Biochemist: The target is an SRPBCC family protein, with this sequence: MYVTDKAEIVIDASPEEIWDYVTDPVHWTASNPEEHYGLEYDTPDNRPREGATFQQREEVAGMYADLHGRFQYIDHPHVAVWTGTAYYPVLRGLVTVRIPEGGTIRLEETEDGTRMSHAVWMDFPNNRRGQLLKQLFTTVLDGKAKLYDHTNKELVFFKERIESTVHEPPIPTDEGP

The starting minibinder is: SEEEEFEELKQQIKLLQEIVKKNGGNTDSKEVKILASAIIAAIVFSTSIEVLKAMTEFLKSKL

Modelled complex:
Amino acid sequence: MYVTDKAEIVIDASPEEIWDYVTDPVHWTASNPEEHYGLEYDTPDNRPREGATFQQREEVAGMYADLHGRFQYIDHPHVAVWTGTAYYPVLRGLVTVRIPEGGTIRLEETEDGTRMSHAVWMDFPNNRRGQLLKQLFTTVLDGKAKLYDHTNKELVFFKERIESTVHEPPIPTDEGP
Amino acid sequence: SEEEEFEELKQQIKLLQEIVKKNGGNTDSKEVKILASAIIAAIVFSTSIEVLKAMTEFLKSKL
Repeated sequence: MYVTDKAEIVIDASPEEIWDYVTDPVHWTASNPEEHYGLEYDTPDNRPREGATFQQREEVAGMYADLHGRFQYIDHPHVAVWTGTAYYPVLRGLVTVRIPEGGTIRLEETEDGTRMSHAVWMDFPNNRRGQLLKQLFTTVLDGKAKLYDHTNKELVFFKERIESTVHEPPIPTDEGP
Repeated sequence: SEEEEFEELKQQIKLLQEIVKKNGGNTDSKEVKILASAIIAAIVFSTSIEVLKAMTEFLKSKL
């Protein structure tokens, strides 16, 4: 049983510039410092690659989550698809809930820049326990709104940082030799 | 029965949602997170519903 969310933003930079920025795990972690605790890619350069695994420790709807994922598909610099399992320890780890999760990051060129989107899904077990967990998540924890806010904060941070970096005036070219 | 436990847990989730709404929709309080964690444990183990009910009443009295 799916719960889904999607955020998107237009960034005045090329897909390559955005890709280089957002694939640095330091930048990704900084994009939501209240809810991102760490991100590591299992690659020599600590950057995402097709087939590579990753671990992100984060907060989802107020709950600690330990996400173990893998990049199932990468079309550099336009698409990254990941899937994984998020582990939600509760009561100091006495109980751990495992929820399959995934997402798609897209960078699409437009007339106004690059549209960056991050679509995410959580797949609650298709049984009574999953129904109860989904109900708790969507009602008590306000989970769909929290997913949107989490992903939207990431995109807003990336827009602000990338546009500041790309559009900082170097030496003005109109000053002449 | 399994059906009775399922309906009881649904009612506890709904009650906690109502408590959160009455307290300004704050889902980030320590008390809400603790009770949500207790509900999750009861869902996984299908036990301790009476303890969960007692914790819910305690939270209600504090909020």

Structural biologist: All the structures and binding outcomes here are computed predictions, not assay measurements.

Biochemist: The first step makes K10H and I43R in the binder. What happens?

Structural biologist: K10 rests against target L132, while I43 contacts target R129, L132 and L133, with a backbone hydrogen bond to R129. Predicted binding is greatly reduced. No reliable bound arrangement emerges. Arginine probably suits neither the leucines nor the positive R129, though either mutation could be responsible.

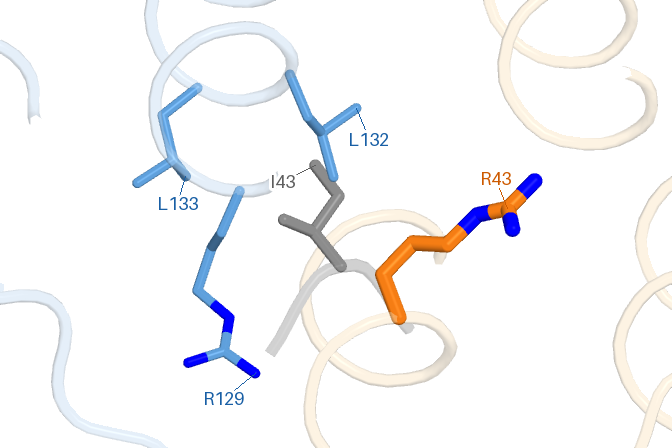
Binder I43R, with the old side chain gray, the new one orange, and target R129, L132 and L133 blue. These views use one predicted model apiece and draw its polar contacts as dashes; only those that persist from model to model count as bonds in the text.

Biochemist: Back on the starting design, what about I13V with F45T?

Structural biologist: I13 touches target L132, Q135 and L136, and loop residue F45 touches target V95. The pair improves predicted binding and becomes the running best. V13 keeps both leucines, T45 keeps V95, and binder A41 gains target L91. Smaller side chains may let the helices settle differently, but neither mutation can be credited alone.

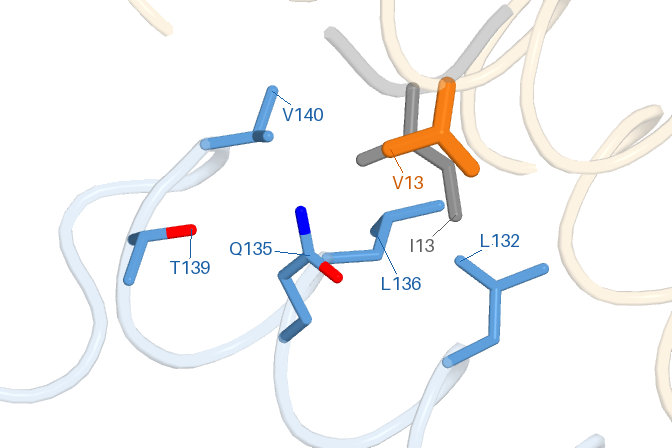
Binder I13V with target L132, Q135, L136, T139 and V140.

Biochemist: And Q17R with V32I?

Structural biologist: Q17 in helix 1 now meets target V140; V32 in helix 2 has no lasting contact. Predicted binding is essentially unchanged, so neither is kept. R17 still meets V140, and I32 finds no partner.

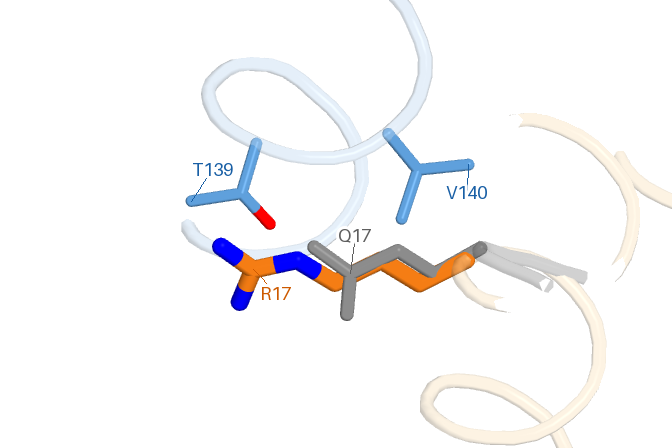
Binder Q17R with target T139 and V140.

Biochemist: What does L9N do?

Structural biologist: L9, in helix 1, only grazes target R129 and L132. Predicted binding is sharply reduced, and leucine stays. N9 grazes L132, while binder F6 and A42 lose their contacts with target R129. Leucine may support the binder's own hydrophobic core, a role ill suited to polar, helix-disfavoring asparagine.

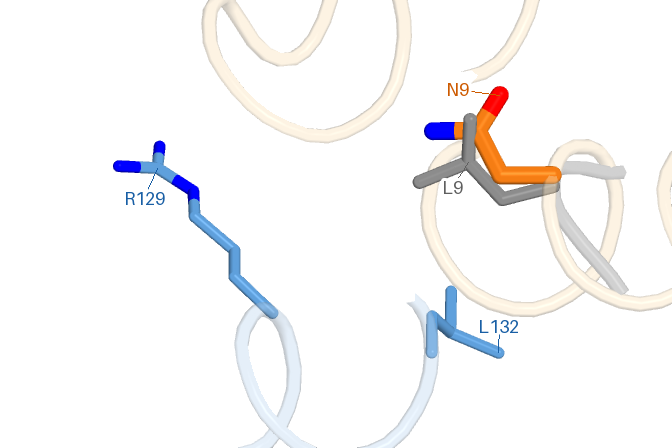
Binder L9N with target R129 and L132.

Biochemist: How about K14A?

Structural biologist: K14 sits in helix 1 without a consistent target partner. Predicted binding holds level, and the mutation is dropped. Alanine has no partner either, suggesting that this side chain matters little to the interface.

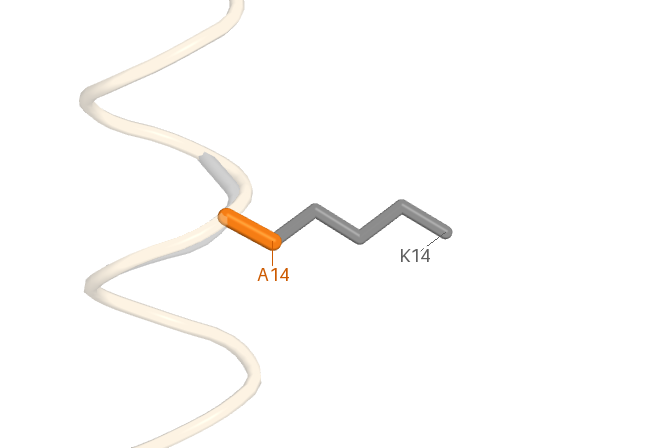
Binder K14A, with no target residue near enough to draw.

Biochemist: What comes of L16R with D28N?

Structural biologist: L16 in helix 1 lies against target V140, and loop residue D28 forms a salt bridge with target K146. This step reduces predicted binding severely and is discarded. The binder cannot be placed with confidence. Putting a charge on a hydrophobic contact and neutralizing a salt bridge could each do harm.

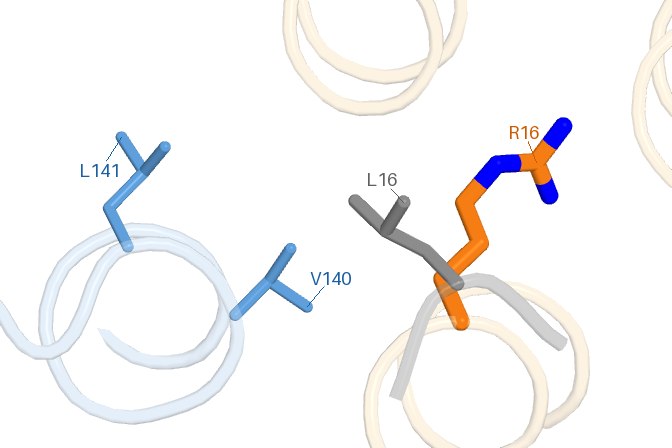
Binder L16R with target V140 and L141.

Biochemist: And E3Y together with I40F?

Structural biologist: E3 makes a salt bridge to target R128; I40 in helix 2 nestles among target M63, V90, L133 and L136. Predicted binding is reduced, so the running best stands. Y3 only brushes R128. F40 reaches target F137 and L141 but leaves V90, and binder V13 loses target L136. The missing salt bridge or the bulky ring may outweigh the added contacts.

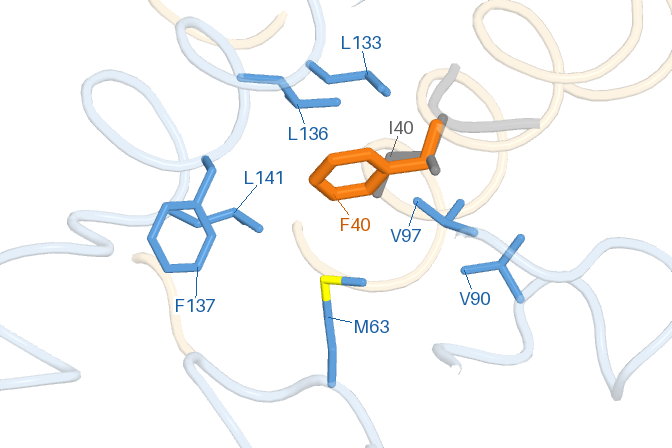
Binder I40F with target M63, V90, V97, L133, L136, F137 and L141.

Biochemist: What about V20M and V44M?

Structural biologist: V20 in helix 1 skims target V140, and V44 in helix 2 contacts target V97. Together they reduce predicted binding, and both valines stay. M20 engages V140 more fully, and M44 adds target L133, so the contacts don't explain the loss. Perhaps flexible methionines cost more to hold in place.

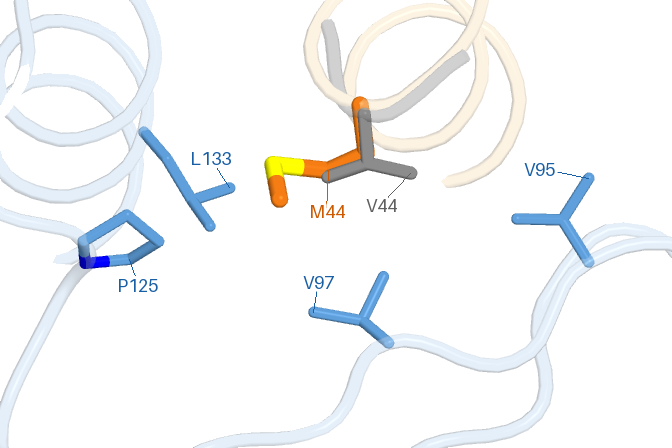
Binder V44M with target V95, V97, P125 and L133.

Biochemist: How does K62E fare?

Structural biologist: K62, in helix 3, makes no sustained contact with the target. Predicted binding is about the same, and lysine remains. E62 comes just within reach of target R92, apparently too loosely for the opposite charges to matter.

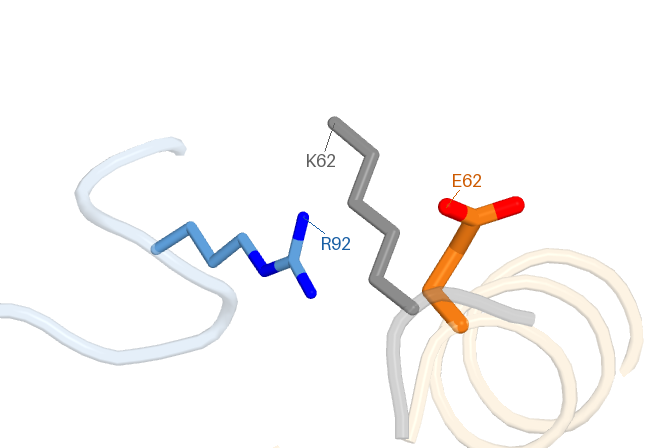
Binder K62E with target R92.

Biochemist: What happens with E5V?

Structural biologist: E5, in helix 1, forms a salt bridge with target R129. Predicted binding is greatly improved, making this the running best. V5 only brushes R129, and the backbone hydrogen bond from binder A42 to that arginine disappears, so these contacts don't account for the gain. In this design R129 pairs with binder E2 and bonds to the backbone of binder I43 and T45. Removing E5 might favor that arrangement.

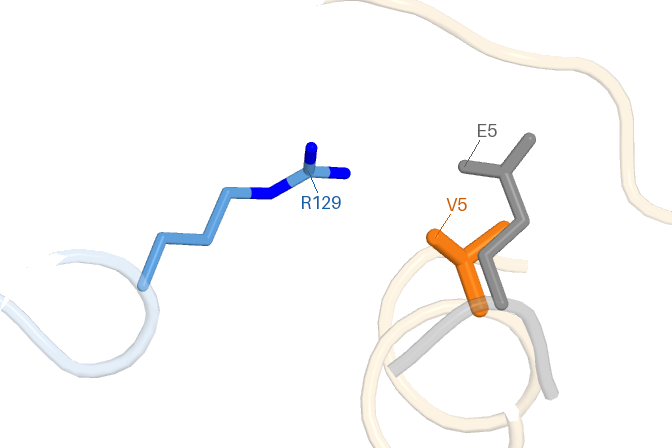
Binder E5V with target R129.

Biochemist: With V5 in place, what does Q17R do alone?

Structural biologist: Q17 now lightly touches target T139 and V140. Predicted binding is effectively unchanged, so glutamine stays. R17 makes fuller contact with V140, presumably through its aliphatic stem, to no evident benefit.

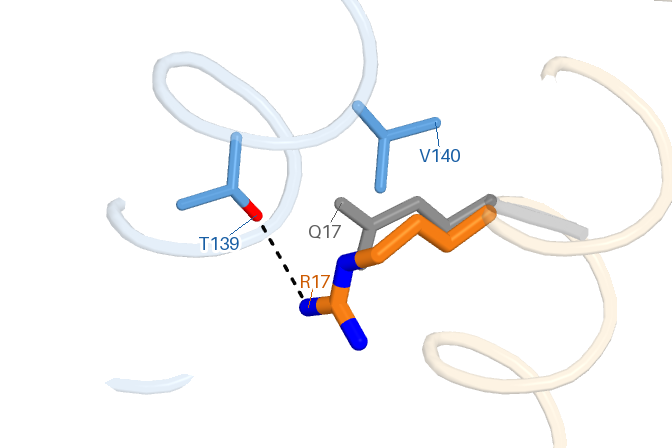
Binder Q17R beside target T139 and V140.

Biochemist: And I19V?

Structural biologist: I19 in helix 1 has no regular target contact. The step leaves predicted binding much as it was and is not carried forward. V19 is likewise uninvolved, and the binder seems to tolerate the shorter side chain.

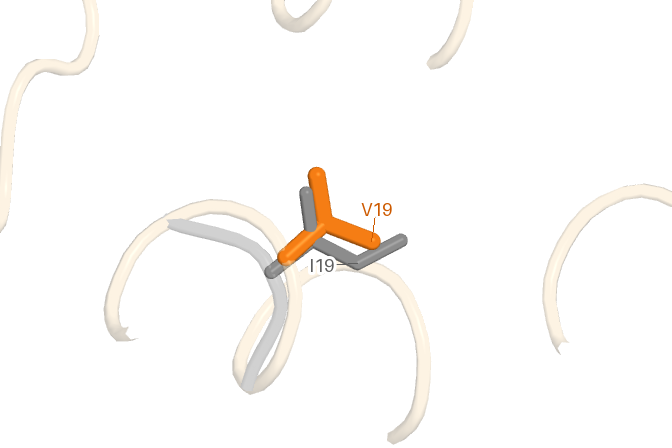
Binder I19V, with no target residue close enough to show.

Biochemist: What about F6E with Q17V?

Structural biologist: F6 in helix 1 leans on target R128 and L132, while Q17 skims target T139 and V140. There is little change in predicted binding, and neither is adopted. E6 keeps only R128, and V17 skims the same pair. Binder E3 loses its salt bridge, and binder V13 loses L132. Attraction between E6 and R128 may offset those losses.

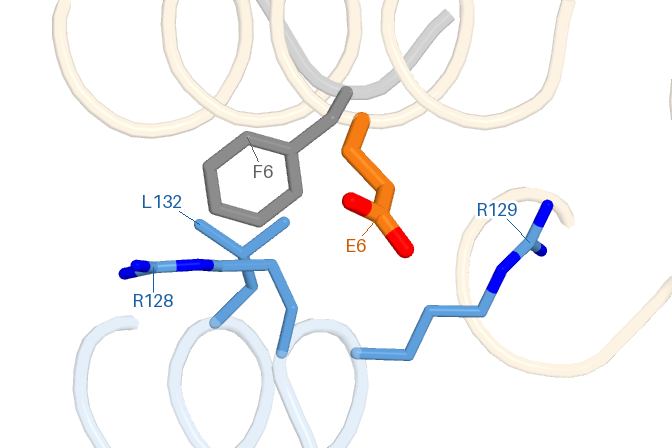
Binder F6E with target R128, R129 and L132.

Biochemist: And F6W with L16M?

Structural biologist: F6 contacts target R128 and L132, and L16 covers target V140. Predicted binding stays roughly level, leaving the running best in place. W6 and M16 keep those partners, probably because both preserve a sizeable nonpolar surface.

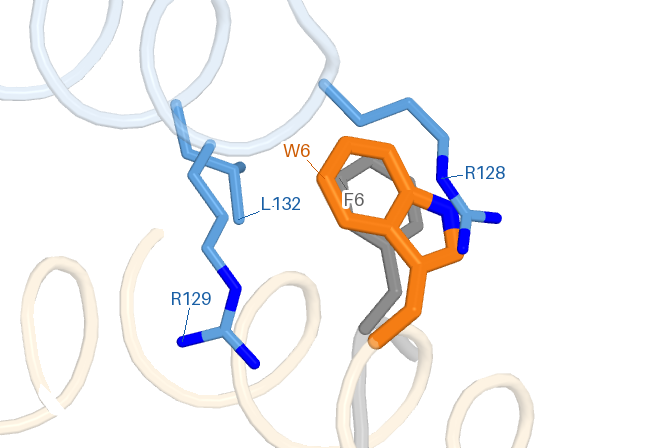
Binder F6W with target R128, R129 and L132.

Biochemist: How do V5I and K10Q fare?

Structural biologist: V5 grazes target R129, and K10 lies along target L132. Predicted binding is practically unchanged, so both are set aside. I5 and Q10 make the same contacts, while binder L9 replaces V13 against L132. Isoleucine resembles valine, and glutamine's stem can plausibly stand in for lysine's.

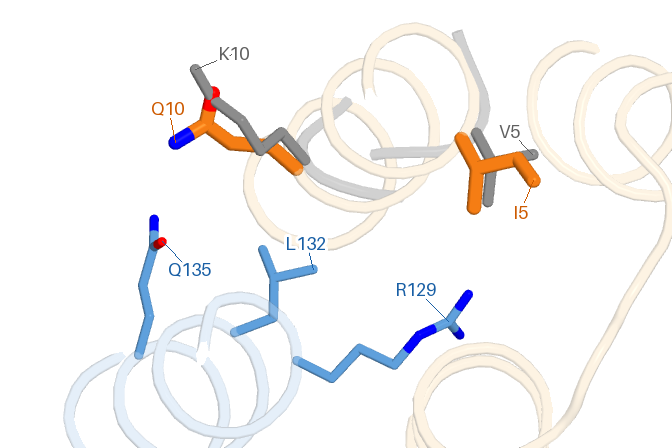
Binder K10Q and V5I with target R129, L132 and Q135.

Biochemist: What does Q11E do?

Structural biologist: Q11, in helix 1, lacks a stable target partner. Predicted binding shows no real change, and glutamine is retained. E11 lacks one too, so its charge probably has little to act on.

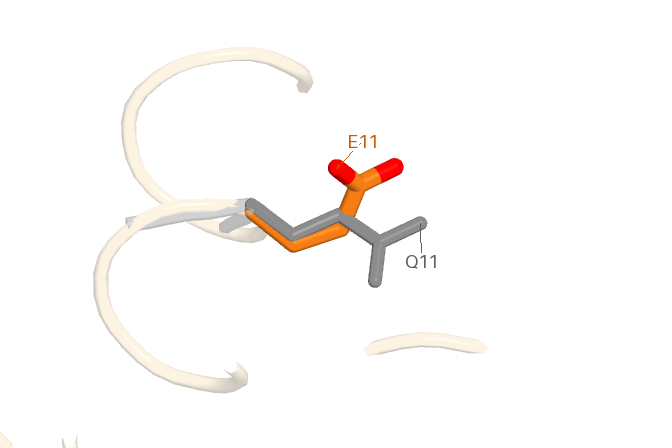
Binder Q11E, with no target residue within drawing range.

Biochemist: Which design is best overall?

Structural biologist: The one carrying E5V, I13V and F45T. Its predicted binding is greatly improved over the start, and its interface is modelled with confidence: SEEEVFEELKQQVKLLQEIVKKNGGNTDSKEVKILASAIIAAIVTSTSIEVLKAMTEFLKSKL

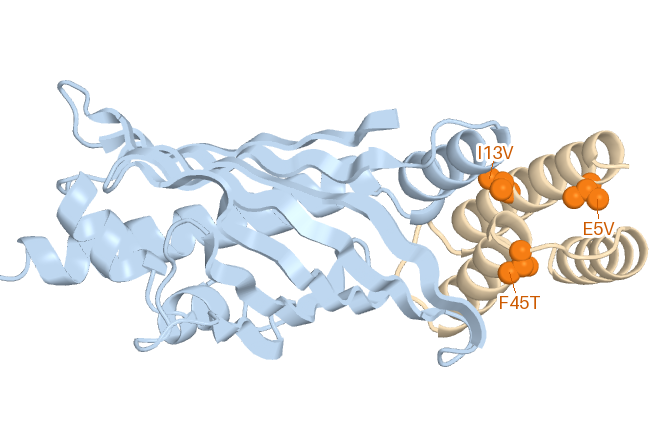
The whole final complex, with the target pale blue, the binder pale orange and side chains that differ from the start as orange spheres.

Biochemist: So what does this target want from a binder?

Structural biologist: The predictions favor a hydrophobic face with charged edges. Binder F6, K10, V13 and L16 follow the target helix from R128 through L132 and L136 to V140. Binder I39, I40 and I43 cover its leucines, including L133, while binder S37, A41, V44 and T45 meet the patch of target V90, L91, V95 and V97. Around these, binder E2, E3 and D28 pair with target R129, R128 and K146, respectively, and binder K33 pairs with target E59.

On the binder, they favor valine or isoleucine over glutamate at position 5, the smaller V13 and T45 as a pair, and leucine over asparagine at 9. Positions 6 and 17 accept varied side chains, and the mutations at 11, 14, 19, 32 and 62 make little difference.

The predictions argue against arginine at binder 16 or 43 and against enlarging 40 or 44, although each of those mutations comes with a second that may share the blame. They favor keeping those positions nonpolar, with compact, branched side chains at 40 and 44, even where a larger one would touch more of the target.